The target was a PAAR motif-containing protein from Enterobacterales.

Target sequence: MSGPIVTDGDILQFEPQFGHRQVKIPIPGKIIGTGHAQVNGKKVCILGDEKRVTVTATYTTIIHMTPGIGTLTISLLDISQQALQCTSGAALIIKGKRFTAIFTPRVPAMNNTVIPPQPDILTPSLGTGSFITQQNFSTVN

Starting minibinder: DPPLIIDVEGLSDDEINARIAAARRQGRRDIRLVKRSDPPRVMPLTFDEGAKPGDFRPPLELFISN

Backbone model:
């Protein structure tokens, strides 16, 4: 499996649909790389680095139009995102396809069309996301 | 003190990675892979004390192909 290596500071892009929820991300999340090698001055990301990703987001549902707040995390990298090459015993993270993500509500979205207002359930929902890799190879030198 | 230059022109992925591994076994921590043509490119690689010799394979397909 080949493709660009995910490096420190690469941007996360999440698909907005998480089950019954439409998620919006005001400030894009980044992954922090902890590998022992750098490519173009950025540390490579290794397996486990994705587990520290936490991104704050707002959301609504079809009937809960007053936005709620929650967190996005990465649940599982796809096989296409895990390279067998290692840095000191850990697999590298590469761009690959899409990872599985979880949205966990912290403040539920509200349906204010009923009395009393009804909150969304707090059960986490699944979605997907991808890495936006920033590494470019210089021409010249 | 200066980076070790590895000219990758005409080398396979395995040949390039063998040279990286060899440089790492010699204690080099600052390597530049250089492709001289079509187009000329540089990939700077650096390693800290936690890196093991020979266990890192950079994404060479995008670097060495056009």
């Amino acid at each position: 499996m080949s493709g660009p290596i995910v490096t420190d500071g690469d941007i996360l892009q999440f698909e907005p649909q998480f089950g019954h929820r439409q998620v919006k991300i005001p400030i894009p999340g980044k992954i922090i790389g902890t590998g022992h090698a750098q490519v173009n001055g950025k540390k490579v990301c290794i397996l486990g680095d994705e587990k520290r990703v936490t991104v704050t987001a707002t959301y609504t549902t079809i009937i809960h139009m007053t936005p709620g707040i929650g967190t996005l995390t990465i649940s599982l990298l796809d096989i296409s995102q895990q390279a067998l090459q290692c840095t000191s015993g850990a697999a590298l993270i590469i761009k690959g396809k899409r990872f599985t993500a979880i949205f966990t509500p912290r403040v539920p979205a509200m349906n204010n069309t009923v009395i009393p207002p009804q909150p969304d359930i707090l059960t986490p929902s699944l979605g997907t996301g991808s890495f936006i890799t920033q590494q470019n190879f210089s021409t010249v030198n | 003190d200066p980076p070790l230059i590895i000219d990758v022109e005409g080398l396979s992925d395995d040949e390039i990675n063998a040279r990286i591994a060899a440089a790492r076994r010699q204690g080099r921590r600052d390597i530049r892979l250089v492709k001289r043509s079509d187009p000329p490119r540089v990939m700077p690689l650096t390693f800290d004390e936690g890196a093991k010799p020979g266990d890192f394979r950079p994404p060479l397909e995008l670097f060495i192909s056009n």

Every structure and binding outcome described here was predicted by computation rather than measured.

## Mutant 1: F47L and F63Q

The substitutions F47L and F63Q were predicted to weaken binding greatly relative to the starting design, the first incumbent. Binder F47, in the third strand, had rested against target A37, and binder F63, in the second helix, against target F137. Losing either aromatic ring may have cost nonpolar contact, but the mutant could not be placed reliably on the target, so its own contacts were unknown.

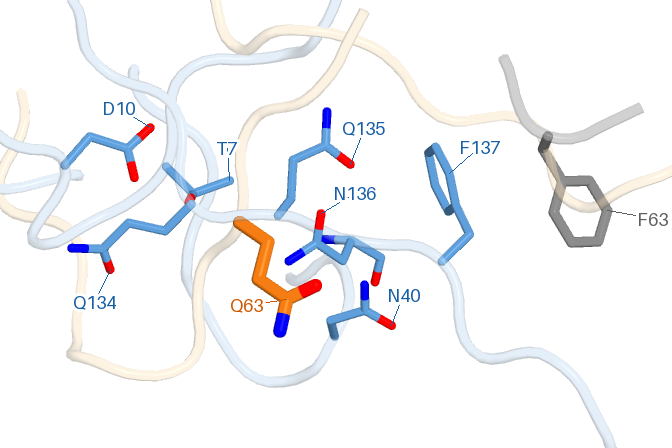
Binder substitution F63Q near target N136 and F137, with the old side chain gray, the new one orange and target residues blue. Here and below, any dashes link polar atoms that lie close in one sampled model; some don't hold up in repeat predictions, and the text doesn't count them.

## Mutant 2: G50D and D55F

The calculation strongly disfavored G50D with D55F. Both lay in a binder loop, where G50 had only grazed target H36 and S88, while D55 had made a backbone hydrogen bond to target C86 and leaned on target T87. No dependable complex emerged. Glycine permits turns that other residues adopt poorly, so altered loop geometry was one possible cause.

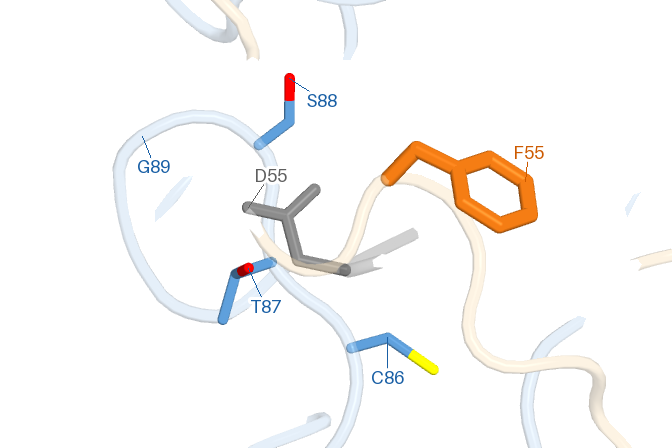
Binder substitution D55F beside target C86, T87, S88 and G89.

## Mutant 3: V42N and P59V

Together, V42N and P59V were expected to reduce affinity sharply. In the incumbent, strand residue V42 paired its backbone with target S138 and touched target V140, and loop residue P59 lay against target G3 and I5. Asparagine suits a strand less well than valine, and removing proline loosens a loop. Either effect could have contributed, although the mutant's binding mode remained unresolved.

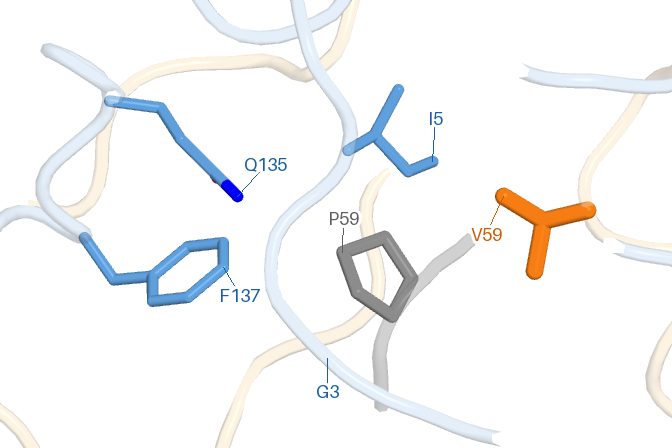
Binder substitution P59V near target G3, I5 and F137.

## Mutant 4: V42N and D55A

Pairing V42N with D55A was computed to be highly unfavorable. Binder V42 and D55 had formed backbone hydrogen bonds with target S138 and C86, respectively, and the new model was too uncertain to show whether these survived. A second loss involving V42N cast suspicion on it without separating it from its partners.

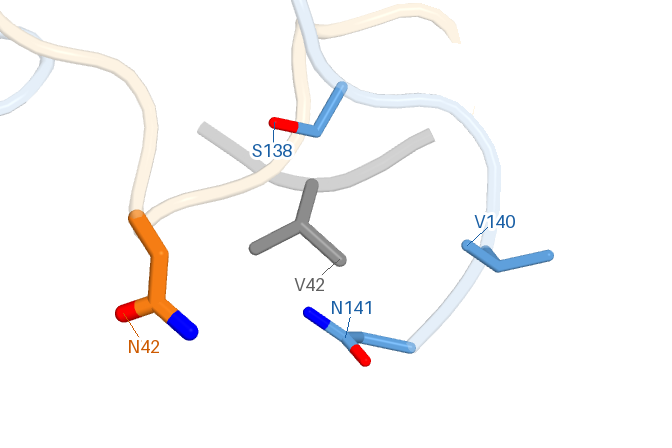
Binder substitution V42N beside target S138, V140 and N141.

## Mutant 5: P44L, F47N and D48W

The combination of P44L, F47N and D48W was predicted to weaken binding severely. Binder P44 and D48 had each joined a backbone hydrogen bond to close packing, with target N40 and H36 respectively. D48 had also made a further hydrogen bond to that histidine, and binder F47 had covered target A37. The substitutions probably disturbed this closely fitted stretch, and no credible bound arrangement was found.

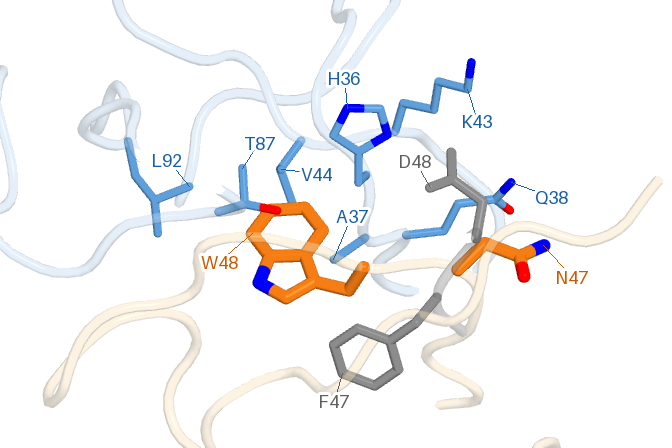
Binder substitutions D48W and F47N near target H36, A37 and Q38.

## Mutant 6: E61M and F63M

Introducing E61M and F63M into the second helix was strongly disfavored by the calculation. Binder E61 had hydrogen-bonded to target S2, and binder F63 had met target F137. Methionine offers neither a carboxylate nor a flat aromatic face, which might explain the result, though the new contacts could not be established.

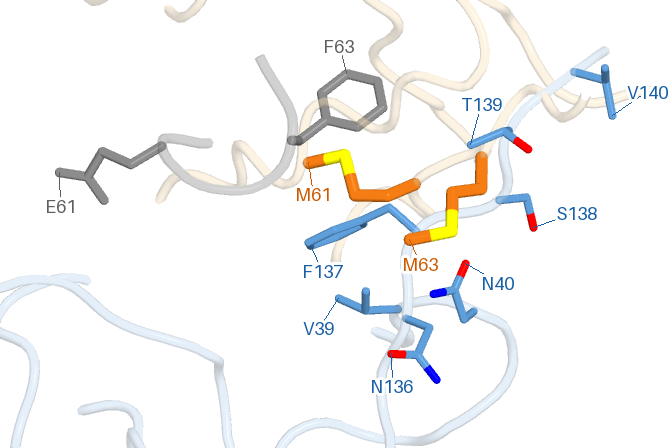
Binder substitutions E61M and F63M, with target N136, F137 and S138.

## Mutant 7: P44K, D55E and F56Y

A mutant carrying P44K, D55E and F56Y was expected to reduce affinity greatly, leaving the starting design as the incumbent. Binder P44 and D55 had bonded to the backbones of target N40 and C86, while binder F56 had nestled among target I5, A37, V44 and L92. Without a trustworthy structure, the loss could not be assigned to any one substitution.

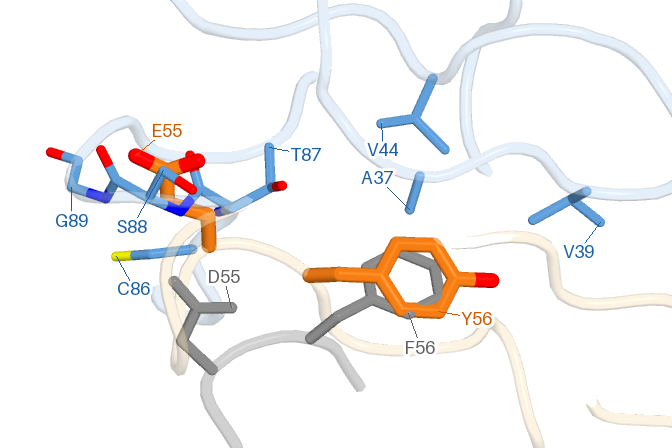
Binder substitutions F56Y and D55E near target A37, V44, C86 and T87.

## Mutant 8: D55E, E61D and L62D

The set D55E, E61D and L62D was computed to be favorable, and this mutant became the incumbent. At binder position 55, backbone hydrogen bonding moved from target C86 to T87 and S88, and packing moved from target T87 to S88. The shorter binder D61 kept the hydrogen bond to target S2 and now also rested against it. Binder L62 had touched target P4 and F137, whereas D62 lay against target G3 and P4.

Elsewhere, binder P59 gained contact with target A83, and binder F56 lost target I5. Short, polar side chains may have fitted well beside the small residues of the target's N-terminus, but the gain belonged to the set as a whole. D55E, also present in mutant 7, was evidently acceptable in this company.

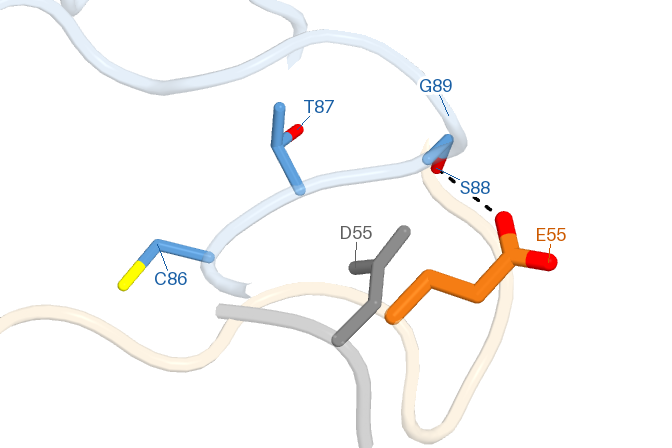
Binder substitution D55E beside target C86, T87 and S88.

## Mutant 9: P40S and R57N

The loop substitutions P40S and R57N were predicted to strengthen binding, and both were carried forward. In the incumbent, binder P40 only brushed target S138, T139 and V140. Binder S40 restored a backbone hydrogen bond to target V140 that the starting design had possessed, perhaps because the more flexible serine let the chain align at the entrance to the strand.

Binder R57 had skimmed target Q85, C86 and L92, and N57 retained only a faint contact with target Q85. Binder M43 also gained packing against target N136, while binder P59 lost target A83. The restored bond offered a plausible explanation, though neither substitution was tested alone.

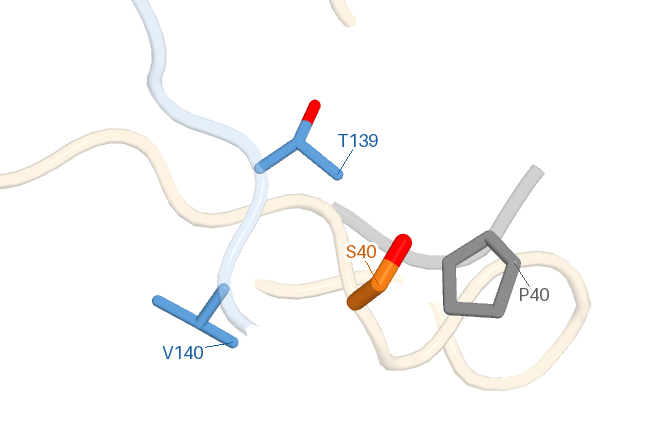
Binder substitution P40S beside target T139 and V140.

## Mutant 10: F56Y and P58F

F56Y with P58F was expected to enhance affinity greatly, and both passed into the new incumbent. Binder F56 had contacted target A37, T87 and L92. Y56 kept target A37 and L92, reached target I46 and hydrogen-bonded to the backbone of target H36. Binder P58 had scarcely reached target I5 and L92, whereas F58 settled against target A37, V39 and L92.

The two rings thus shared a hydrophobic patch. Phenylalanine probably buried surface that proline had left uncovered, while tyrosine supplied a hydroxyl suited to a backbone partner at the patch's edge. Their separate contributions were unknown. With both D55E and F56Y now accepted, P44K became the likeliest liability in mutant 7, although the surrounding sequence had changed.

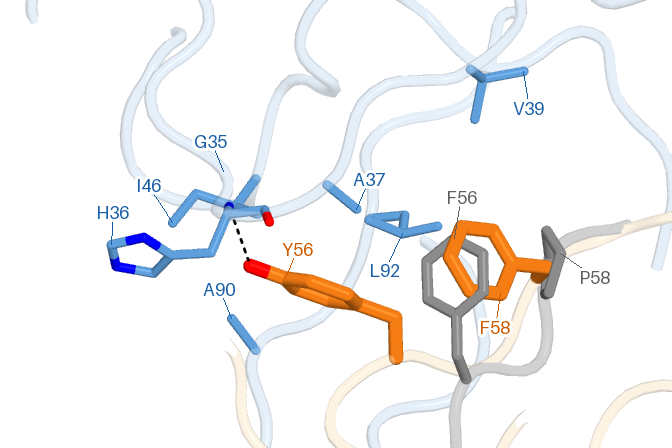
Binder substitutions F56Y and P58F among target H36, A37, V39, I46 and L92.

## Mutant 11: R41F and N57L

Against this incumbent, R41F with N57L was computed to be very unfavorable. Binder R41 had rested on target F137, and binder N57 on target L84. Nonpolar replacements might have seemed well matched to such partners, yet the mutant had no convincing placement. The earlier contacts did not explain the loss.

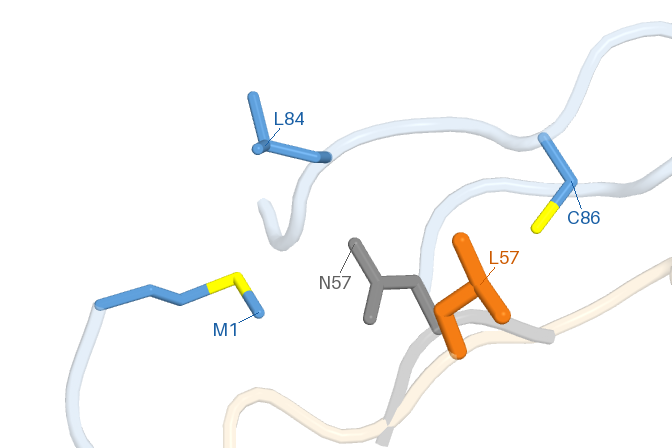
Binder substitution N57L near target M1, L84 and C86.

## Mutant 12: G54F, N57M and P59F

The calculation heavily disfavored G54F, N57M and P59F together. In the incumbent's loop, G54 lay at the fringe of target C86, N57 touched target L84, and P59 fitted among target M1, S2, G3, I5 and I94. The mutant's contacts were uncertain, but replacing both a glycine and a proline with bulky rings could have reshaped the loop that presented binder Y56 and F58.

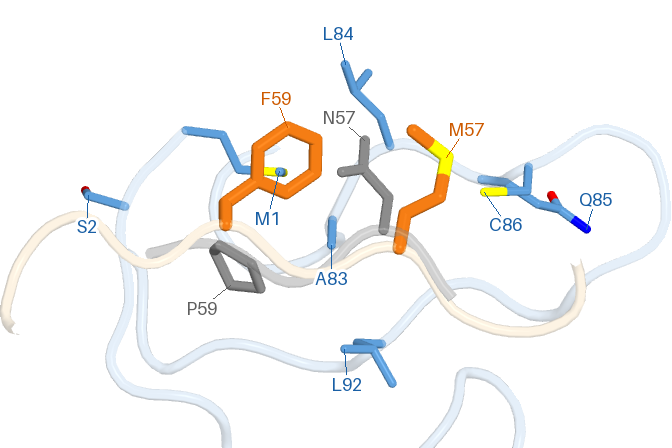
Binder substitutions P59F and N57M near target M1, S2 and L84.

## Mutant 13: S40L and R41I

Binding was predicted to weaken markedly with S40L and R41I. Binder S40 had supplied the backbone hydrogen bond to target V140, and binder R41 had lain against target F137. No reliable geometry showed what replaced these contacts. As in mutant 11, exchanging polar residues for hydrophobic ones fared poorly, for reasons that remained unclear.

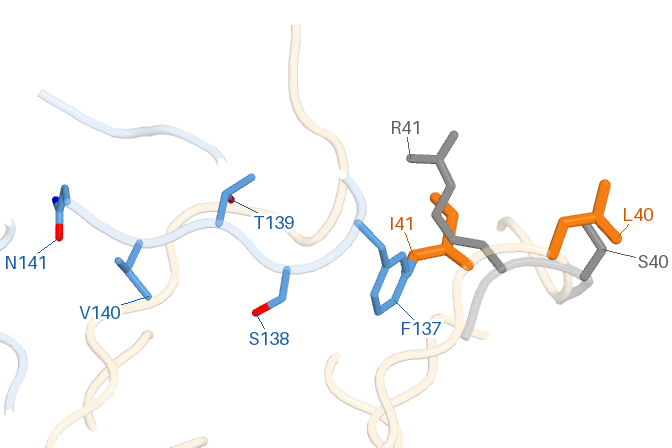
Binder substitutions S40L and R41I beside target F137, T139 and V140.

## Mutant 14: L45K, P59L and F63L

Combining L45K, P59L and F63L was expected to reduce affinity substantially. Binder L45 had contacted target V39, binder P59 the target's N-terminal segment and I94, and binder F63 target F137. A charge beside valine, a less constrained loop and a lost aromatic pairing were all possible costs, which the poorly defined complex could not distinguish.

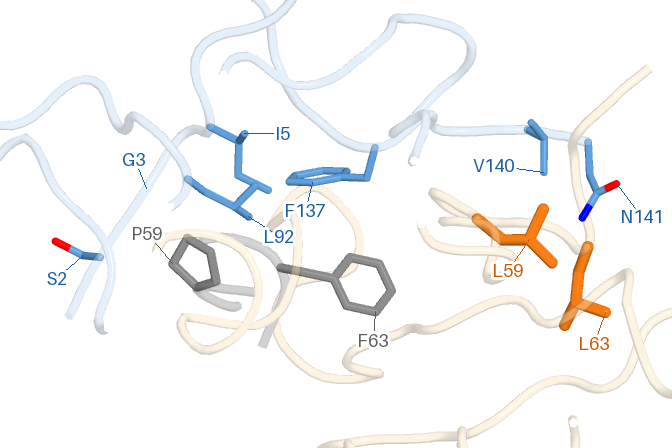
Binder substitutions P59L and F63L near target G3, I5 and F137.

## Mutant 15: R41I and P59I

R41I with P59I was computed to be strongly unfavorable. The substitutions removed the arginine that met target F137 and the proline seated against the target's N-terminus, and left the binder's position in doubt. Valine, phenylalanine, leucine and isoleucine had now all appeared at binder position 59 in disfavored mutants, suggesting that proline's shape mattered more than hydrophobicity alone.

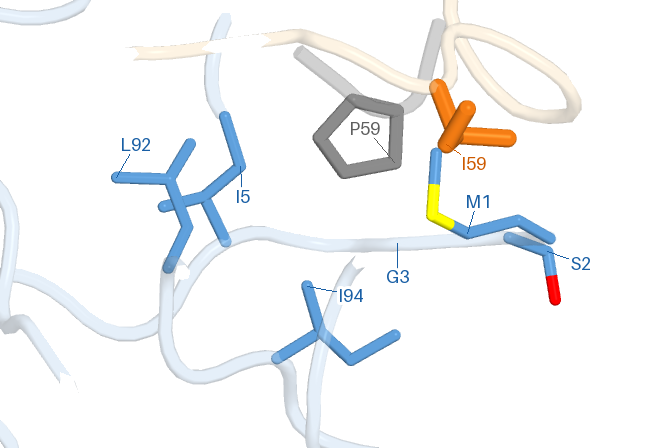
Binder substitution P59I among target M1, G3, I5 and I94.

## Mutant 16: V42R, F47Y and D62M

V42R, F47Y and D62M were together predicted to weaken binding by a wide margin. Binder V42 had paired with the backbone of target S138, while binder F47 and D62 had touched target A37 and G3, respectively. Each replacement was larger, so crowding was conceivable, but no secure model was available to confirm it.

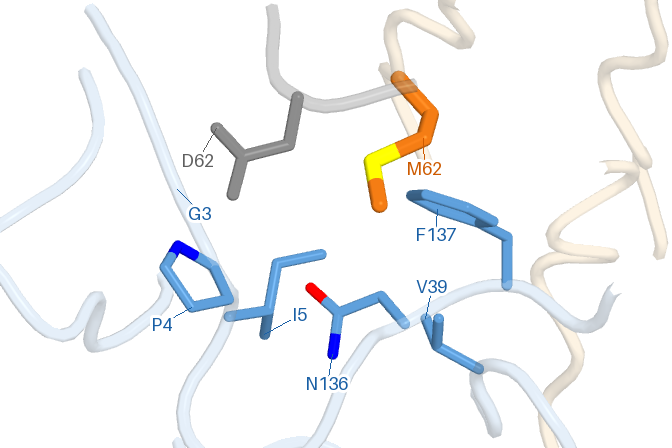
Binder substitution D62M near target G3, P4 and I5.

## The resulting design

Mutant 10 was the best design overall. It carried P40S, D55E, F56Y, R57N, P58F, E61D and L62D, had a confidently modelled interface, and was predicted to bind far more strongly than the starting design.

Final sequence: DPPLIIDVEGLSDDEINARIAAARRQGRRDIRLVKRSDPSRVMPLTFDEGAKPGEYNFPLDDFISN

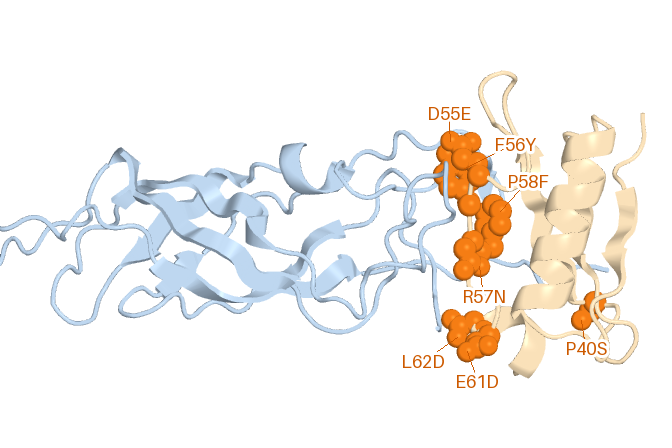
The whole final complex, with the target pale blue, the binder pale orange and side chains that differ from the start as orange spheres.

## What the predictions favored

The predictions favored an extended binder segment whose backbone paired with the target: binder S40, V42, P44, T46 and D48 bonded to target V140, S138, N40, Q38 and H36, respectively. Nonpolar binder M43, L45 and F47 added packing over target F137, V39 and A37.

The largest computed gain came with two aromatic loop residues, binder Y56 and F58, which together covered target A37, V39, I46 and L92, the tyrosine also bonding to the backbone of target H36. The target's N-terminus was best served by binder P59 and the short, acidic D61 and D62, and target F137 by binder R41 and the aromatic F63.

The changes to avoid, according to the calculations, were replacing binder V42, P44, F47, P59 or F63, and placing hydrophobic residues at binder positions 41 and 57. Because every mutant combined substitutions, these preferences remained inferences from recurring patterns.